# A minibinder for the helix and strand surface of shikimate kinase

The binder covers a patch of shikimate kinase from Roseobacteraceae where several helices lie beside a short stretch of strand. Phenylalanine, leucine and alanine side chains make part of this surface hydrophobic, with charged and polar residues around them.

The target sequence is: MKCAVVVTGLPAGGKTTIARELAQRLGFELLDKDDFLESLFERFEVRSAEDRTRLSRQSDHAFKAAALQAGSAVLVSHWRALGDNNESGTPSDWLSLEYGRIVEVCCLCSPETAQMRFLSRSRHPGHLDRQCDIDLLSRKMASWMRRFPLGIGVLVEAETEGGFDIGPLAEEIREALARG

The starting binder, a helical protein of 63 residues, is: MREEIEKMTDSELRHNTGADRAEIVLYIELSGGNPSEETKKKIEELQEEKRLMMEELEKRKKQ

Structure prediction before any mutation:
């Protein structure tokens, strides 16, 4: 029976960094939605928000397809709340159907730090990060704070505002997965 | 054995395996599950590259 570690939290809040460490420590595959999205950005020109939205939905299908083919995995994305059809983000309703055990690792990072990191980071230009209205981003960060944790499995909280110790965290996750 | 793979850092190996996995899946999805012979060959090359990188990561884990 395969297990998932679902990494949640604010955009730019440390999810990718912690997911890489966890995948290595647990011996799980790492599936990062941005890998699928950026592969599509390399194939198609992104000129508008509509283009990005279309490619994002296509990447949702590919990301899920990869998860269906994988065994136990660490999954990282900007997740949509359970049952929500109207928000941006990766659909999450399929996770409980696919995995027999889920641990949700929610990254705790202040919205101020996440916003600062979001505005300063360098990613593939297809993400359109530089077109972001500052006031809109602030409202989105507040809304996103309320979305997480998703509540999809056993909750483990990870402080990502600063440095953290992956060893104790990985052991807590192993214990949560073993209990069942 | 690929010399380029042995020169990659652990971080590069992890990133590149993720990218190869995503590209393999996208080749299949974009073909509607019916890839051309050229596409099948590209998929096989990516699968072999990914396998070698994962093997190198596993080798380093045991050192």
């Amino acid at each position: 029976m395969k297990c998932a570690v679902v990494v949640t939290g604010l955009p730019a809040g440390g999810k990718t960094t912690i997911a890489r460490e966890l995948a290595q420590r647990l011996g799980f595959e790492l599936l990062d939605k941005d890998d699928f999205l950026e592969s599509l950005f390399e194939r198609f020109e992104v000129r508008s928000a509509e283009d990005r939205t279309r490619l994002s939905r296509q990447s949702d299908h590919a990301f899920k397809a990869a998860a269906l083919q994988a065994g136990s995995a660490v999954l990282v994305s900007h997740w949509r709340a359970l049952g929500d059809n109207n928000e941006s983000g990766t659909p999450s309703d399929w996770l409980s159907l696919e995995y027999g055990r889920i641990v949700e690792v929610c990254c705790l990072c202040s919205p101020e730090t996440a916003q600062m990191r979001f505005l300063s980071r360098s990613r593939h230009p297809g993400h359109l990060d530089r077109q972001c209205d500052i006031d809109l981003l602030s409202r989105k960060m507040a809304s996103w704070m309320r979305r997480f944790p998703l509540g999809i499995g056993v909750l483990v909280e990870a402080e990502t505002e600063g440095g953290f110790d992956i060893g104790p965290l990985a052991e807590e996750i192993r214990e949560a997965l073993a209990r069942g | 054995m690929r010399e380029e793979i042995e020169k990659m850092t652990d971080s590069e190996l992890r990133h590149n395996t993720g990218a190869d996995r995503a590209e393999i899946v996208l080749y299949i999805e974009l073909s509607g599950g019916n890839p051309s012979e050229e596409t099948k060959k590209k998929i096989e090359e990516l699968q072999e590259e990914k396998r070698l990188m994962m093997e190198e990561l596993e080798k380093r884990k045991k050192q």

All structures and binding outcomes here come from computational prediction, not measurement. Each candidate carries mutations in the binder and is compared with its parent, the best design up to that point.

## Along the binder's second helix

Would you expect Gly18Asn to destabilise the complex? Gly18 lies in the second helix, the binder's main contact surface, and just grazes target Asp35.

Yes, the complex is likely destabilised, and no reliable binding arrangement is predicted. Glycine may allow a close approach that leaves little room for a side chain.

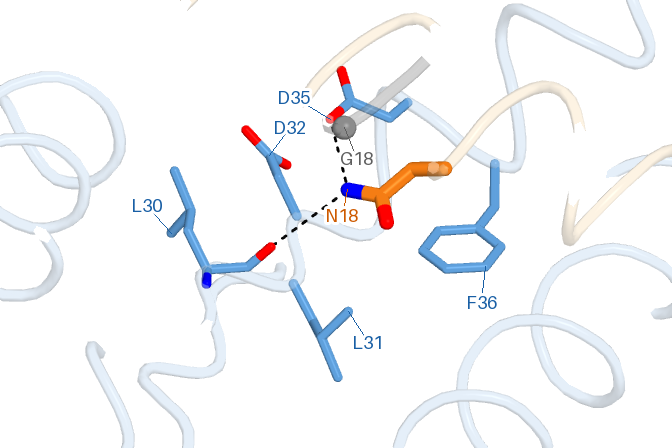
Gly18Asn near target Leu30, Asp32 and Asp35, with the old residue in gray, the new one in orange and target residues in blue. These views use one predicted model apiece and draw its polar contacts as dashes; a bond that most other predictions lack is treated as absent in the text.

What is the binding outcome of Arg14Lys/Tyr27Ser/Leu30Val? In the parent, Arg14 hydrogen-bonds to target Gln24, while binder Tyr27 and Leu30 rest against target Arg43.

No meaningful shift is predicted, so the parent stays. Lys14 and Val30 hardly reach the old partners, but Ser27 hydrogen-bonds to target Arg43. Binder Arg21 gains a hydrogen bond to the backbone of target Leu30, and binder Glu23 gains another to target Ser39, while binder Lys42 nears the similarly charged Arg43. Gains and losses may cancel.

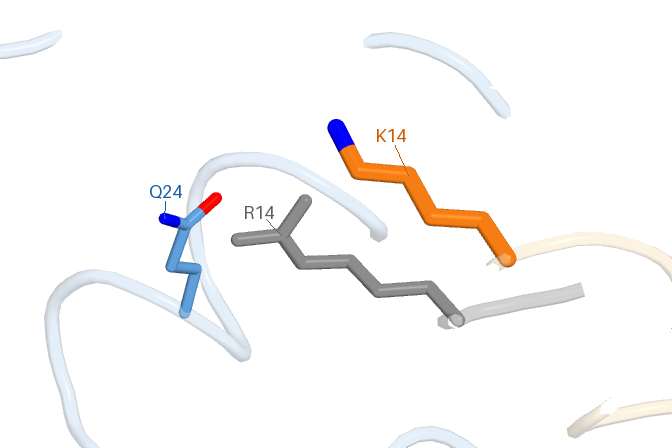
Arg14Lys beside target Gln24.

How would you characterise binding after Arg21Asp/Ala22Phe/Lys61Trp? Arg21 forms a salt bridge with target Glu29 and leans on target Leu31, and Ala22 sits against target Asp35 and Phe36. Lys61, in the third helix, brushes target Gln24.

Predicted binding is impaired, with no dependable placement of the binder. Aspartate could repel target Glu29 and phenylalanine could crowd the alanine's site, but no mutation can be blamed individually.

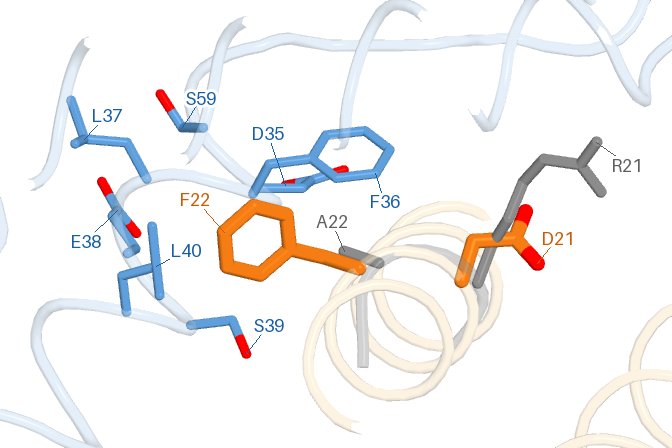
Arg21Asp and Ala22Phe laid onto the parent's pose, near target Asp35, Phe36 and Ser39.

Is the interaction likely to be reinforced by Tyr27Ser alone, which removes the ring lying against target Arg43?

Yes, it is likely reinforced by a wide margin, and this candidate becomes the parent. Ser27 hydrogen-bonds to target Arg43 and binder Glu23 to target Ser39, although binder Lys42 again approaches the arginine's positive charge. A small hydroxyl side chain may suit this polar edge better than a bulky ring. The result also suggests that Arg14Lys, Leu30Val or both masked the benefit earlier.

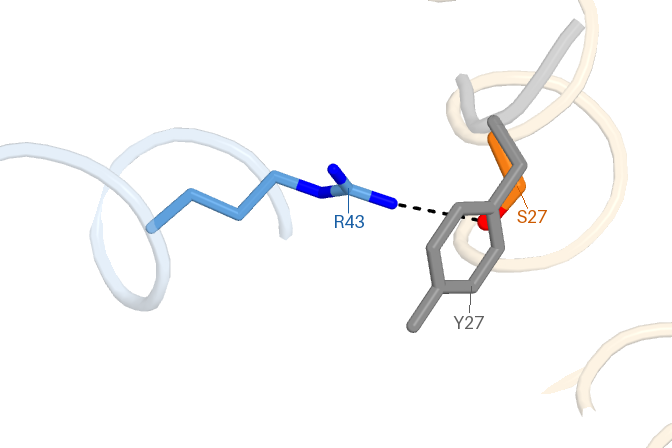
Tyr27Ser beside target Arg43.

## The surface around target Asp35 and Phe36

Would you expect Gly18Ile to destabilise the complex? It puts a branched hydrophobic side chain where glycine skims target Asp35.

Yes, the complex is likely much less stable, and its geometry becomes uncertain. Since polar asparagine and nonpolar isoleucine both fare poorly, size is a more plausible cause than polarity.

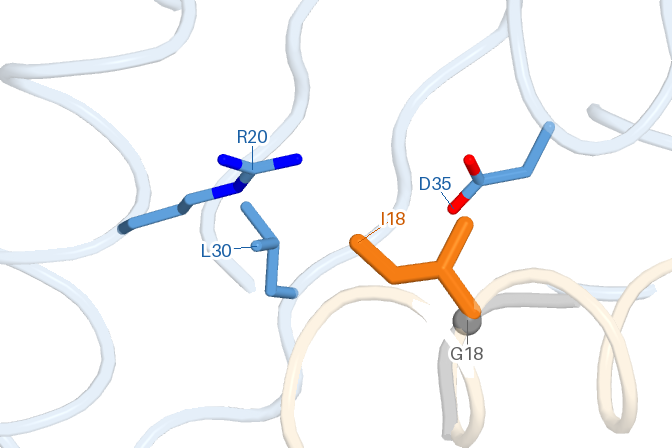
Gly18Ile laid onto the parent's pose, with target Arg20, Leu30 and Asp35.

What does Leu26Trp do to binding? Leu26 nestles among target Phe36, Ser39, Leu40 and Ala62.

A large reduction is predicted, and the binder finds no convincing position. The double ring of tryptophan is probably too big for the space that leucine fills.

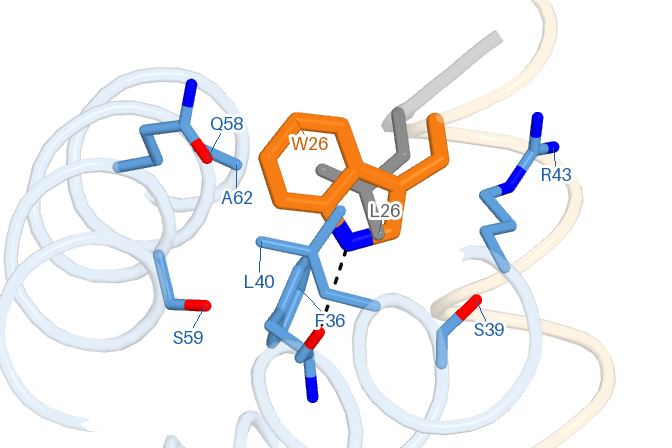
Leu26Trp among target Phe36, Ser39, Leu40 and Ala62.

How would you characterise the effect of Arg14Ser/Ala22Leu/Leu26Trp? Arg14 hydrogen-bonds to target Gln24, Ala22 meets target Asp35 and Phe36, and Leu26 occupies the neighbouring, mostly hydrophobic site.

Modelled binding is severely impaired, with no trustworthy arrangement. Leu26Trp causes a large setback alone, so this says little about the other two mutations.

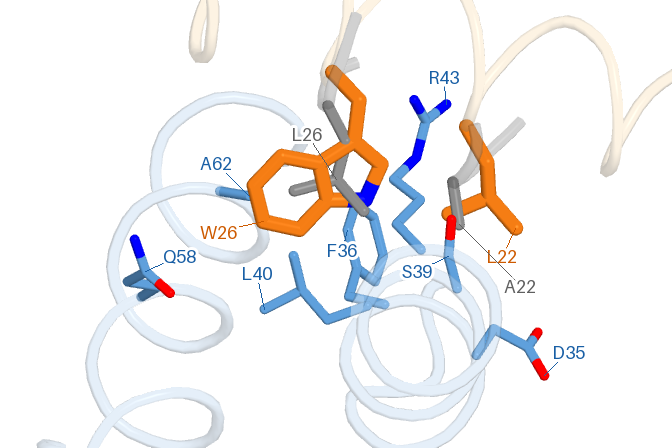
Leu26Trp and Ala22Leu with target Asp35, Phe36, Leu40 and Ala62.

Is the interaction likely to be reinforced by Leu26Phe, which offers a smaller ring in place of the leucine touching target Phe36, Ser39, Leu40 and Ala62?

No, it is likely greatly undermined, and the placement is again unresolved. Both aromatic replacements do badly, suggesting that leucine's size and shape matter as well as its hydrophobicity.

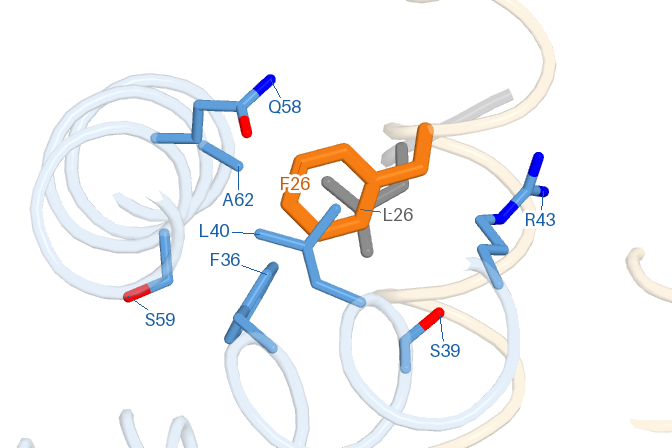
Leu26Phe among target Phe36, Ser39, Leu40 and Ala62.

Would you expect Val25Leu to destabilise the complex? Val25 fits against target Phe36, Ala62 and Ala66.

Yes, a large loss of stability is predicted, without a well-defined bound structure. The target's small alanines probably let the helices sit so close that even one extra carbon is hard to accommodate.

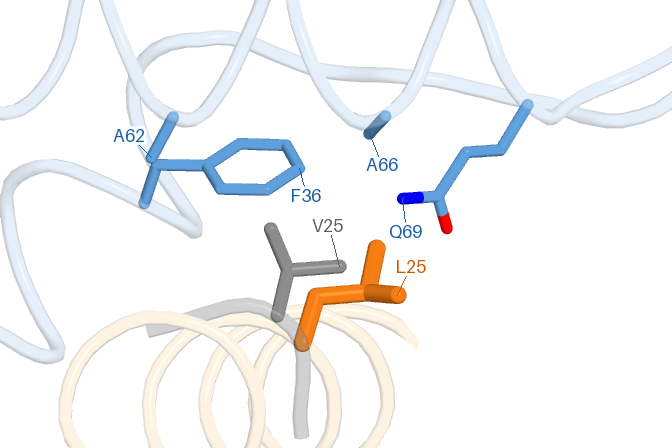
Val25Leu facing target Phe36, Ala62, Ala66 and Gln69.

## Target Arg20, Gln24 and the adjoining strand

What is the binding outcome of Asp10Glu? Asp10, early in the second helix, has no lasting contact with the target.

Predicted binding hardly shifts, and the mutation is not kept. The longer glutamate hydrogen-bonds to target Gln24, but such a bond at the rim may gain little over bonding to water.

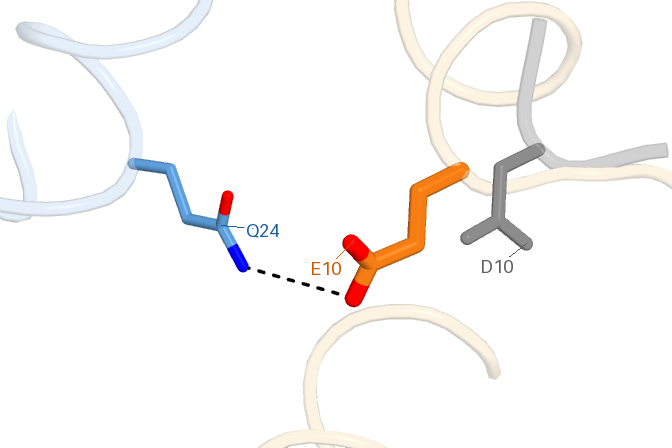
Asp10Glu beside target Gln24.

How would you characterise binding after Arg14Tyr, which replaces the arginine that hydrogen-bonds to target Gln24?

Predicted binding improves, making this the new parent. Tyr14 preserves the hydrogen bond and also lies against target Arg20. Binder Lys61 settles against target Gln24, while binder Glu29 loses its contact with target Ala62. Beside the positive Arg20, a neutral ring plausibly suits better than arginine or lysine.

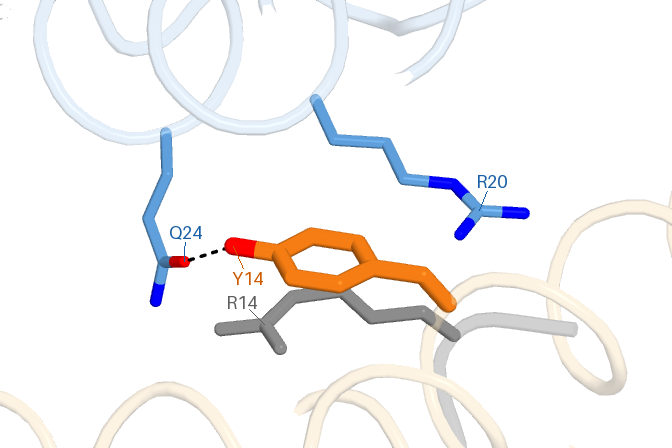
Arg14Tyr with target Arg20 and Gln24.

Is the interaction likely to be reinforced by Arg21His? Arg21 holds the target's strand through a salt bridge to its Glu29 and a hydrogen bond to the backbone of its Leu30.

No, it is likely badly undermined. The binder sits differently, with His21 against target His61. Histidine, like the earlier aspartate, probably lacks the reach and dependable positive charge needed at the strand.

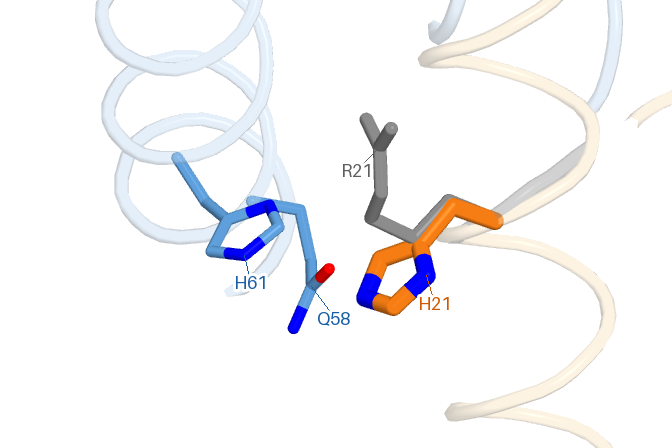
Arg21His near target Gln58 and His61, with the parent laid onto the new pose.

Would you expect Tyr14Phe/Gly18Ser/Glu23Leu to destabilise the complex? Tyr14 engages target Arg20 and Gln24, and Gly18 lightly touches target Asp35. Glu23 hydrogen-bonds to target Ser39 and forms a salt bridge with target Arg43.

Yes, the complex is likely strongly destabilised, and no credible binding position emerges. Losing the tyrosine hydroxyl, enlarging position 18 and removing the glutamate's charge could each contribute, but their effects cannot be separated.

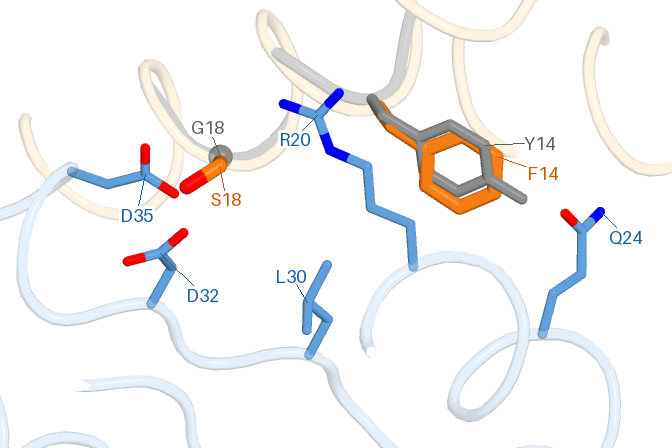
Tyr14Phe and Gly18Ser laid onto the parent's pose, near target Arg20, Gln24 and Asp35.

What happens to binding with Ser11Pro, where the serine makes only glancing contact with target Arg20?

No meaningful change is predicted, and the parent is retained. Pro11 touches that arginine just as lightly, and binder Tyr14 gains packing against target Gln24. Proline may be tolerated because the first turn of a helix does not need its backbone NH groups for helical hydrogen bonds.

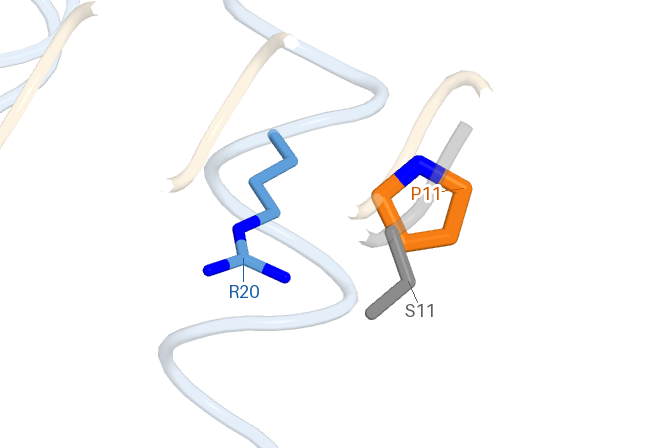
Ser11Pro beside target Arg20.

How would you characterise the outcome of Glu12Asp/Asn16Gln/Thr17Leu? None of these second-helix residues consistently touches the target in the parent.

Predicted binding is greatly improved, and all three mutations are kept. The binder shifts, Asp12 forms a salt bridge with target Arg20, and Leu17 rests on target Glu29, while Gln16 has no regular partner. Binder Asp10 and Ser11 now meet target Gln24. Binder Tyr14 gains contact with target Ala23 but gives up its packing on target Arg20 and its hydrogen bond to target Gln24, and binder Arg21 loses its bond to the strand's backbone. The new charge pair and packing may outweigh these losses, though the credit belongs to the combination.

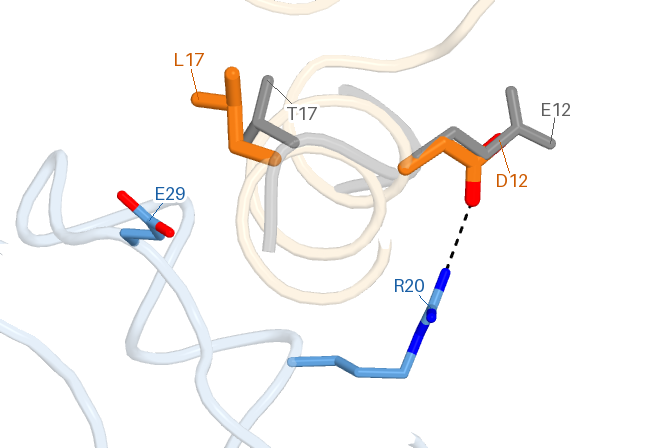
Glu12Asp and Thr17Leu with target Arg20 and Glu29, the parent laid onto the new pose.

## The interface as a whole

The best design carries Glu12Asp/Arg14Tyr/Asn16Gln/Thr17Leu/Tyr27Ser. It is predicted to bind far better than the starting design, with a confidently modelled interface.

Its sequence is: MREEIEKMTDSDLYHQLGADRAEIVLSIELSGGNPSEETKKKIEELQEEKRLMMEELEKRKKQ

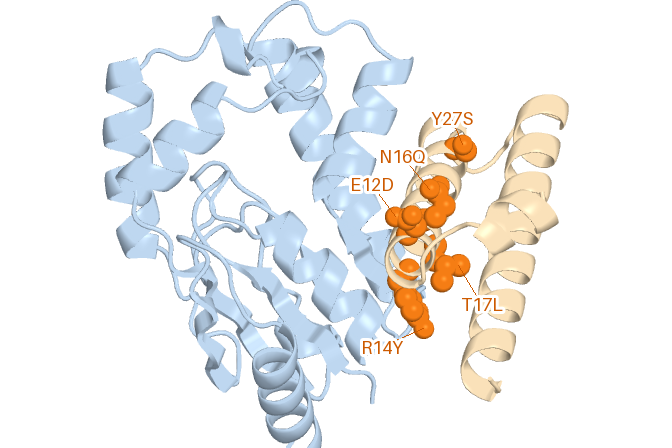
The whole final complex, with the target in pale blue, the binder in pale orange and side chains that differ from the start as orange spheres.

The predictions favour a helix with compact side chains at the centre of the interface. Binder Gly18 appears to leave necessary room, while Ala22, Val25 and Leu26 cover target Phe36, Leu40, Ala62 and Ala66.

Around this centre, they favour complementary charges and hydrogen bonds. Binder Arg21 supplies a long, positive side chain for target Glu29, and binder Glu23 and the small, polar Ser27 serve the edge formed by target Ser39 and Arg43, with binder Leu30 packing nearby. At the other end, binder Tyr14 lays a ring against target Ala23 and Gln24, while binder Asp12 and His15 engage target Arg20.

The changes to avoid, by these predictions, are added bulk at binder positions 18 and 25, aromatic rings at 26, and a shorter side chain without a firm positive charge at 21.